The target is a DUF7736 domain-containing protein from Alphaproteobacteria, possibly represented here by a single domain. The binding site combines a loop with the helices around it, and the binder is a 124-residue nanobody, numbered sequentially rather than by an antibody scheme.

Target sequence: MAETHEFPTLEVATAMTGIALCSTSISRMHEIATVLAGHDVWTHELGHRETMDAIGAHARIGLPDMPTRHEAEANWKAAAEKATSAYGDTVTVTRGTMQRSADPVSTLAGMMNKPAA

Starting nanobody: QVQLVESGGGLVQAGGSLRLSCAASRRTANLFGMAWFRQAPGKEREFVAKINFILDITTYGDSVKGRFTISRDNAEYLVYLQMDSLKPEDTAVYYCAASMYLDASNSESDYDYWGQGTQVTVSS

Backbone model:
């Protein structure tokens, strides 16, 4: 069963890498992350590196030519160009099939209690 | 390129207040958040506060929580640090920093662009 969505390529690449390759909004990042994961994603989870890294890795199975986080960190313009060269300005995304691996309430509590650094 | 310009530093008596401002250019890069760091003479640069523009989350260093407030203007390119109940130990050069990371931490390494700094001096 393959549910598909179309999104701006750079917004998908931004969600997959966690690096701002384009201008976007919280509602778009939430929508894209939910589709990539295939389960509900809470707003604070968008800022939780482990959660978003797992979603990005899962999405990469179907979008293998997207820039990596490392590439985006090293040169965001080149990473953005890689994404649009591979997929054009819009990309069709198949809804993910991840099982939720962490309780979002527990994740939020951990983020609020982190020591400085 | 993003250029960051801090303003609002100066000399103030202990117990007083200052408001720092930072303006960022978005012409060449996108930003998910901004932060303030500070460096006192002979010390390492220290995290003060950050704001995530996408998630609308603010975070503070333990030494300033409850006294400092980070905020942004309705225009997305201006960030402020309201510093109340200032102490002599708040004396430092304050740096504005900006990040392309959706998940930027309190670490300097998550910040891609930096201002020149503005001096804050708190006299006893």
């Amino acid at each position: 069963m393959a549910e598909t969505h179309e999104f701006p390529t750079l917004e998908v690449a931004t969600a997959m890498t966690g690096i701002a390759l384009c201008s976007t909004s919280i509602s778009r990042m939430h929508e894209i992350a939910t589709v990539l994961a295939g389960h509900d994603v809470w707003t604070h989870e968008l800022g939780h590196r482990e959660t978003m890294d797992a979603i990005g890795a899962h999405a990469r199975i179907g979008l293998p030519d997207m820039p990596t986080r490392h590439e985006a960190e090293a040169n965001w313009k080149a990473a953005a160009e890689k994404a649009t060269s591979a997929y054009g300005d819009t990309v069709t995304v198949t809804r993910g099939t991840m099982q939720r691996s962490a309780d979002p309430v527990s994740t939020l509590a951990g983020m609020m209690n982190k020591p400085a650094a | 390129q993003v250029q960051l310009v801090e303003s609002g530093g100066g000399l103030v008596q202990a117990g007083g207040s200052l408001r720092l401002s930072c303006a960022a250019s978005r012409r060449t890069a996108n930003l998910f958040g901004m932060a303030w760091f500070r460096q006192a003479p002979g010390k390492e640069r220290e995290f003060v506060a950050k704001i995530n523009f996408i998630l609308d989350i603010t975070t503070y260093g333990d030494s300033v929580k409850g006294r400092f407030t980070i905020s942004r203007d309705n225009a997305e390119y201006l960030v402020y640090l309201q510093m109340d109940s200032l102490k002599p130990e708040d004396t430092a050069v304050y740096y504005c920093a900006a990040s392309m990371y959706l998940d930027a931490s309190n670490s300097e390494s998550d910040y891609d662009y930096w201002g020149q700094g503005t001096q804050v001096t708190v006299s006893s």

All structures and outcomes are computed rather than measured, with changes in binding inferred from how a predictive model rates each variant's interface.

## D103M and D110Y

In the nanobody's CDR3, D103 forms salt bridges with target R49 and R69 and rests against G47, while D110 also pairs with R49. With D103M and D110Y, the variant underperforms the starting design in silico by a wide margin. It cannot be placed reliably on the target, plausibly because neither new side chain complements the arginines' positive charge.

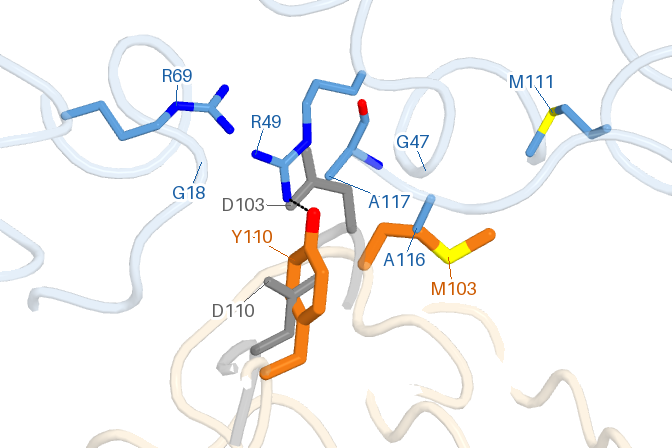
D103M and D110Y near target R49 and R69, with old side chains gray, new ones orange and target residues blue. These views use one predicted model apiece and draw its polar contacts as dashes; the discussion ignores those that don't recur across predictions.

## D103G and S105E

D103G removes the side chain that bridges target R49 and R69, and S105E adds an acid at a position without stable contact. This pair greatly underperforms the start in silico. No dependable binding mode emerges, suggesting that a nearby negative charge cannot simply stand in for D103.

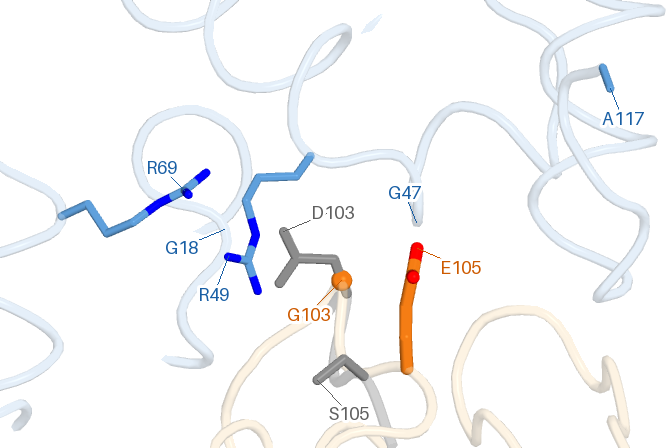
D103G and S105E with target G47, R49 and R69.

## I54L

I54L alters a CDR2 residue lying against target S25 and I26. The variant outperforms the start in silico and becomes the running best. Leucine keeps both contacts and adds target M29, probably because branching farther from the backbone lets it reach more of this hydrophobic patch.

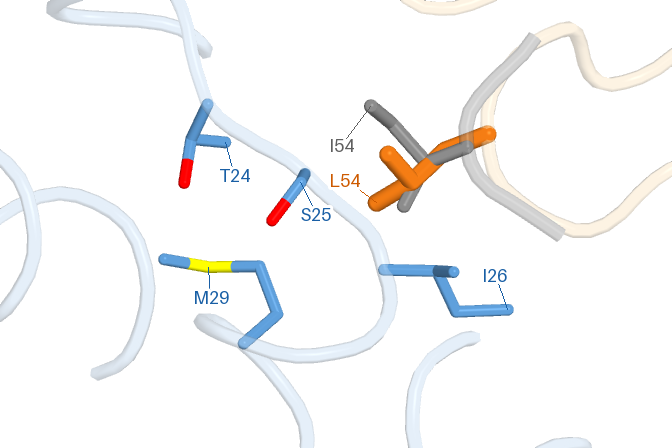
I54L with target S25, I26 and M29.

## A29L and L102A

Binder A29 touches target W76, while binder L102 contacts G18 and L46 and shares a backbone hydrogen bond with G18. Combining A29L with L102A gives a variant that underperforms the running best in silico. L29 still meets W76, and A102 keeps the hydrogen bond but no longer reaches L46. Binder F32 gains target I19, but binder L54 and L55 lose S25 and L46, respectively. Thinner hydrophobic packing is a likely cause.

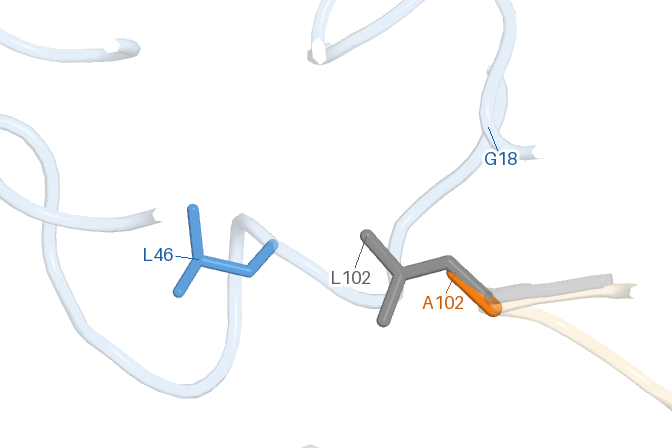
L102A with target G18 and L46.

## T28Y, N30K and Y101A

This variant combines T28Y, N30K and Y101A. Binder T28 grazes target W76 and K77, N30 sits against A20 and C22, and Y101 contacts I19, R69 and E73, hydrogen bonding to the last. In silico, it underperforms the running best. Y28 finds no lasting partner, and K30 and A101 only brush the target. Losing the ring at 101 may matter, but the effects cannot be separated.

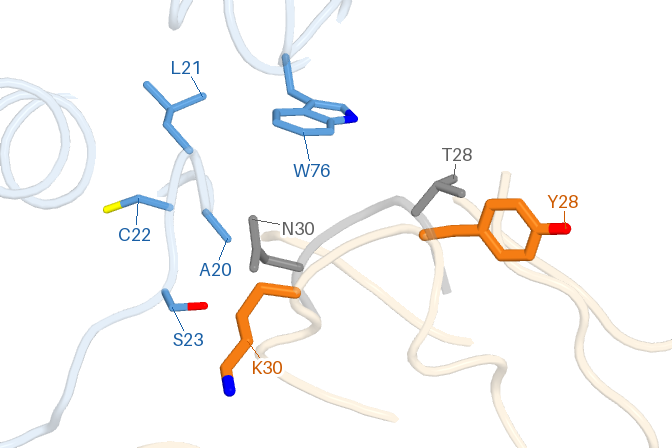
N30K and T28Y with target A20, C22 and W76.

## A29G, N30P and L54F

A29G and N30P alter the CDR1 residues touching target W76, A20 and C22, while L54F enlarges the side chain against S25, I26 and M29. The combination heavily underperforms the running best in silico and yields no trustworthy arrangement of the complex. A crowded phenylalanine or a reshaped CDR1 backbone could be responsible.

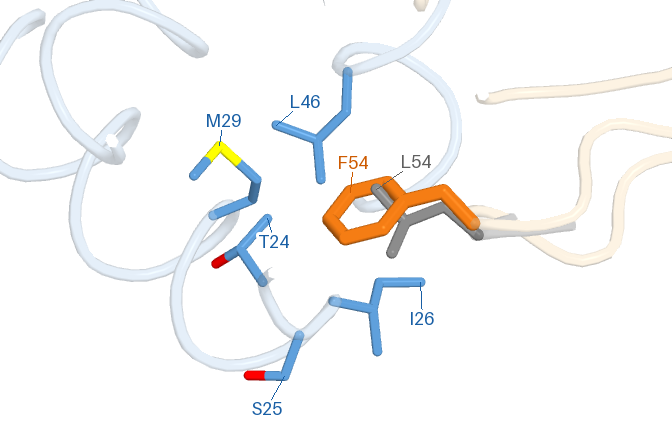
L54F with target S25, I26 and M29.

## F32H and D103W

F32H makes the ring against target T14, A20 and T24 more polar, and D103W replaces the partner of R49 and R69. Again the variant underperforms in silico by a large margin, with its position on the target unresolved. Every replacement of D103 gives this result, which points to the acid's importance, although each comes with a second substitution.

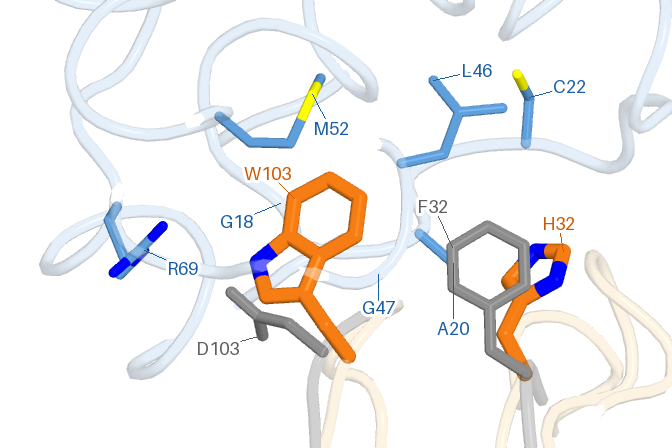
D103W and F32H with target A20, G47 and R69.

## L102M and N106G

L102M changes the residue against target G18 and L46, and N106G removes a side chain with no consistent contact. Together they outperform the running best in silico, and both are carried forward. M102 keeps the earlier contacts and extends to target M29 and M52, as suits a long, flexible, nonpolar chain. G106 skims target A116 and A117, and framework F47 now meets A116, so either substitution may contribute.

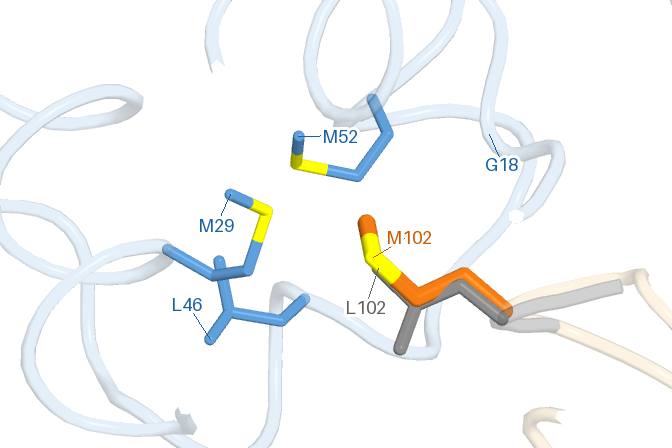
L102M with target G18, M29, L46 and M52.

## G106Y and D110N

G106Y adds bulk where the binder skims target A116 and A117, while D110N neutralizes a partner of R49. The result severely underperforms the running best in silico. Y106 settles against A116 and binder A104 gains a backbone hydrogen bond to target G47, but N110 scarcely reaches R49. The lost salt bridge may outweigh these gains.

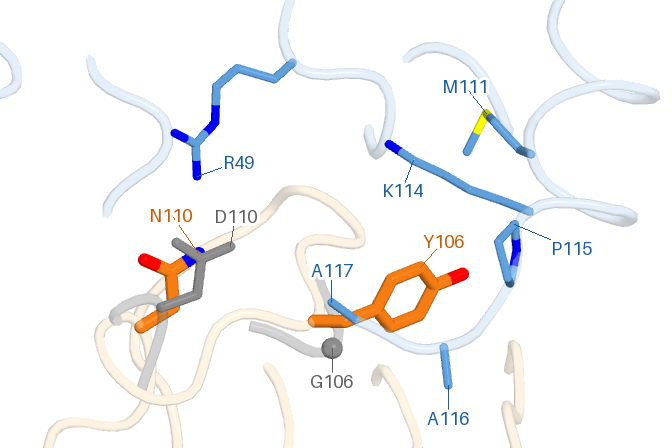
G106Y and D110N with target R49, A116 and A117.

## N30P, M102L and G106S

N30P changes the residue on target A20 and C22, M102L reverts the one reaching M29 and M52, and G106S adds a hydroxyl beside A116 and A117. In silico, the three greatly underperform the running best. P30 adds target L21 and W76, and S106 hydrogen bonds to the A117 backbone. However, L102 loses M29 and M52, binder M100 loses A20, and the D110 bridge to R49 disappears, which together may explain the decline.

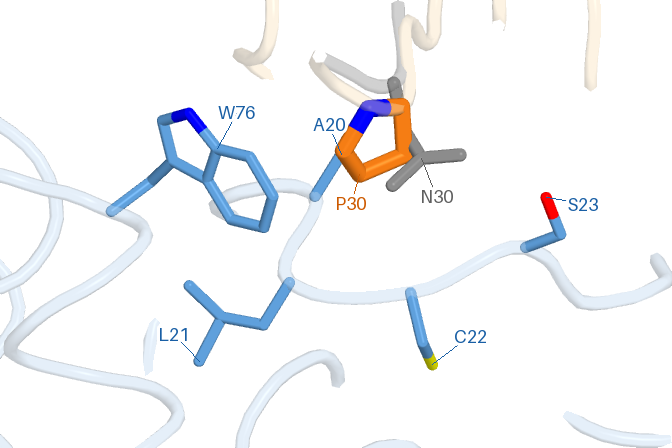
N30P with target A20, L21, C22 and W76.

## N30P

Here N30P alone replaces the asparagine against target A20 and C22. It underperforms the running best in silico. Proline again adds L21 and W76, but binder M100 loses A20 and W76 and touches E73 instead. The two binder residues may compete for the same surface.

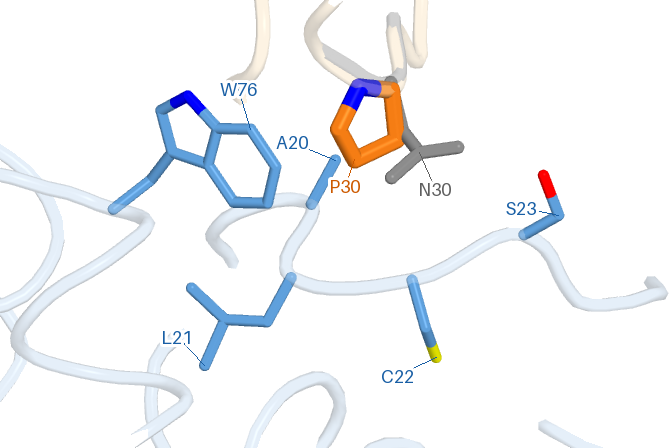
N30P with target A20, L21, C22 and W76.

## N30G and M100R

N30G removes the side chain on target A20 and C22. M100R replaces a residue that contacts I19, A20 and W76 and shares a backbone hydrogen bond with A20. The variant matches the running best in silico and is not retained. R100 adds a side-chain hydrogen bond to the A20 backbone, perhaps offsetting the faint contacts of G30 and reduced packing by binder A29 and L54.

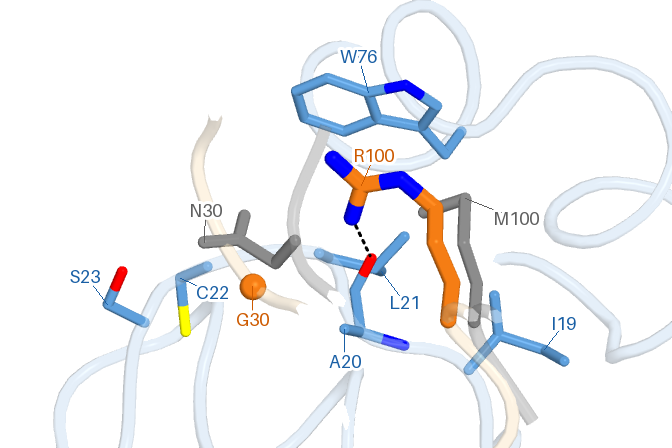
M100R and N30G with target I19, A20, C22 and W76.

## N30P and M100Q

N30P is now paired with M100Q, changing the residues on target A20 and C22 and on I19, A20 and W76, respectively. This variant outperforms the running best in silico and takes its place. P30 covers A20, L21, C22 and W76, while Q100 retains W76 and hydrogen bonds to the A20 backbone through both main chain and side chain. Since N30P alone underperforms, glutamine makes the difference beside proline, possibly because its amide anchors it where methionine shifts.

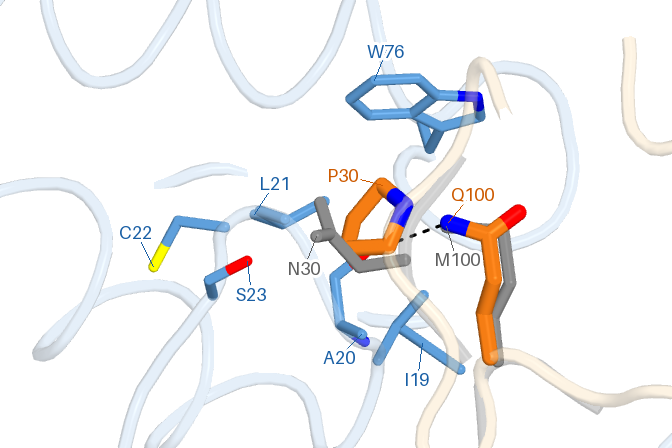
N30P and M100Q with target A20, L21, C22 and W76.

## S109E

S109E introduces a charge at a CDR3 position with no persistent target contact. Performance in silico is essentially unchanged, and the running best stands. E109 also lacks a stable partner, which probably explains its neutrality.

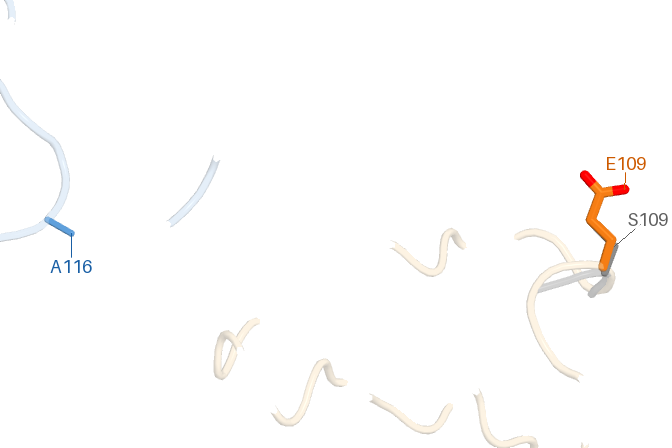
S109E with target A116.

## F53L, Y101F and D112P

F53L and D112P alter binder residues without regular target contact, while Y101F removes the hydroxyl from the ring against target I19, R69 and E73. The trio outperforms the running best in silico and is carried forward. F101 keeps I19 and E73 but loses R69 and the hydrogen bond, and L53 and P112 remain off the interface. The contacts do not explain the gain.

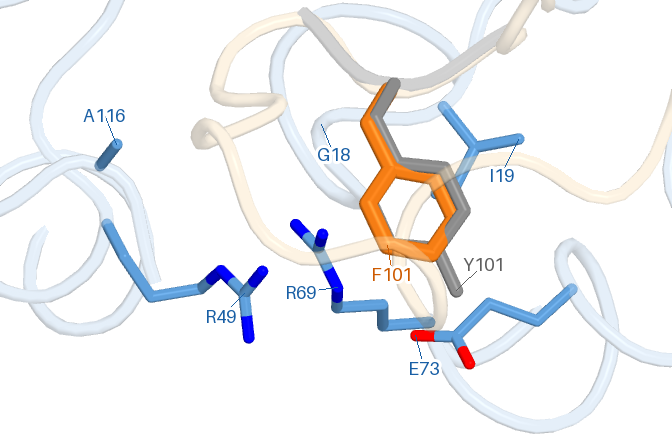
Y101F with target I19, R69 and E73.

## S107R and Y113A

S107R and Y113A replace binder residues that lightly touch target A116 and A117, and W76, respectively. In silico, the variant is on a par with the running best and is not kept. Neither new residue holds a contact, though binder L54 gains target T24. Both positions appear peripheral.

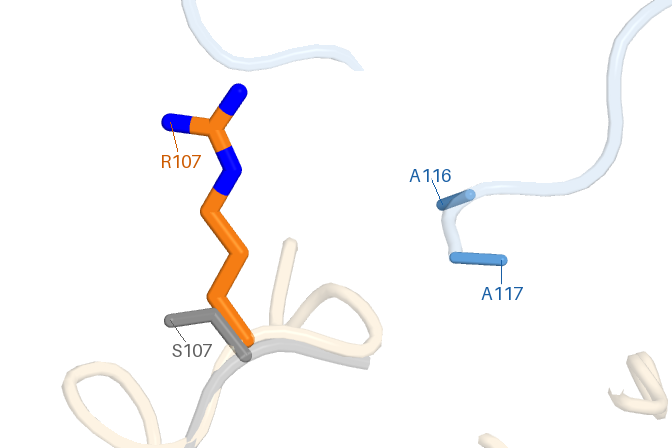
S107R with target A116 and A117.

## What the target favors

The best design overall carries N30P, F53L, I54L, M100Q, Y101F, L102M, N106G and D112P. It far outperforms the start in silico, with a confidently predicted interface.

Final nanobody: QVQLVESGGGLVQAGGSLRLSCAASRRTAPLFGMAWFRQAPGKEREFVAKINLLLDITTYGDSVKGRFTISRDNAEYLVYLQMDSLKPEDTAVYYCAASQFMDASGSESDYPYWGQGTQVTVSS

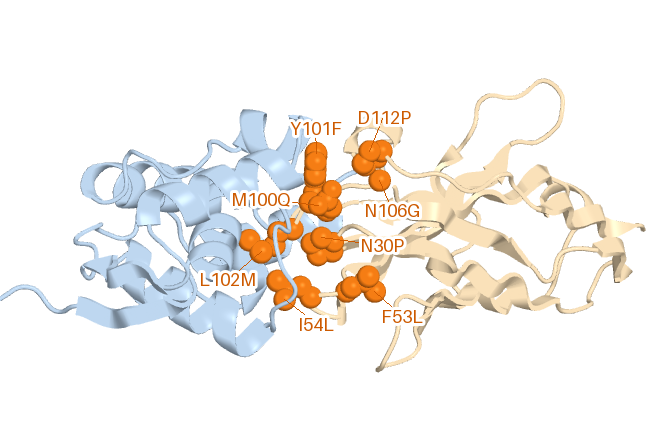
The final complex, with the target pale blue, the binder pale orange and side chains that differ from the start as orange spheres.

The predictions favor an aspartate at binder position 103, facing target R49 and R69, and a CDR3 backbone that hydrogen bonds to target G18 and A20 through positions 102 and 100. Proline at 30 is favored when paired with glutamine at 100, both meeting target A20 and W76. Nonpolar binder residues surround this core: F32 on target T14, A20 and T24, L54 on I26 and M29, L55 on I26 and L46, and F101 on I19 and E73, where the hydroxyl appears dispensable. Methionine at 102 with glycine at 106 is also favored, although M102 retains only its G18 contacts in the final model.

The predictions argue against replacing D103 or placing proline at 30 beside methionine at 100. More tentatively, they disfavor trimming 101 or 102 to alanine, enlarging 106, or neutralizing D110, though its salt bridge is not among the final contacts. Charges added at the peripheral positions 107 and 109 bring no predicted benefit.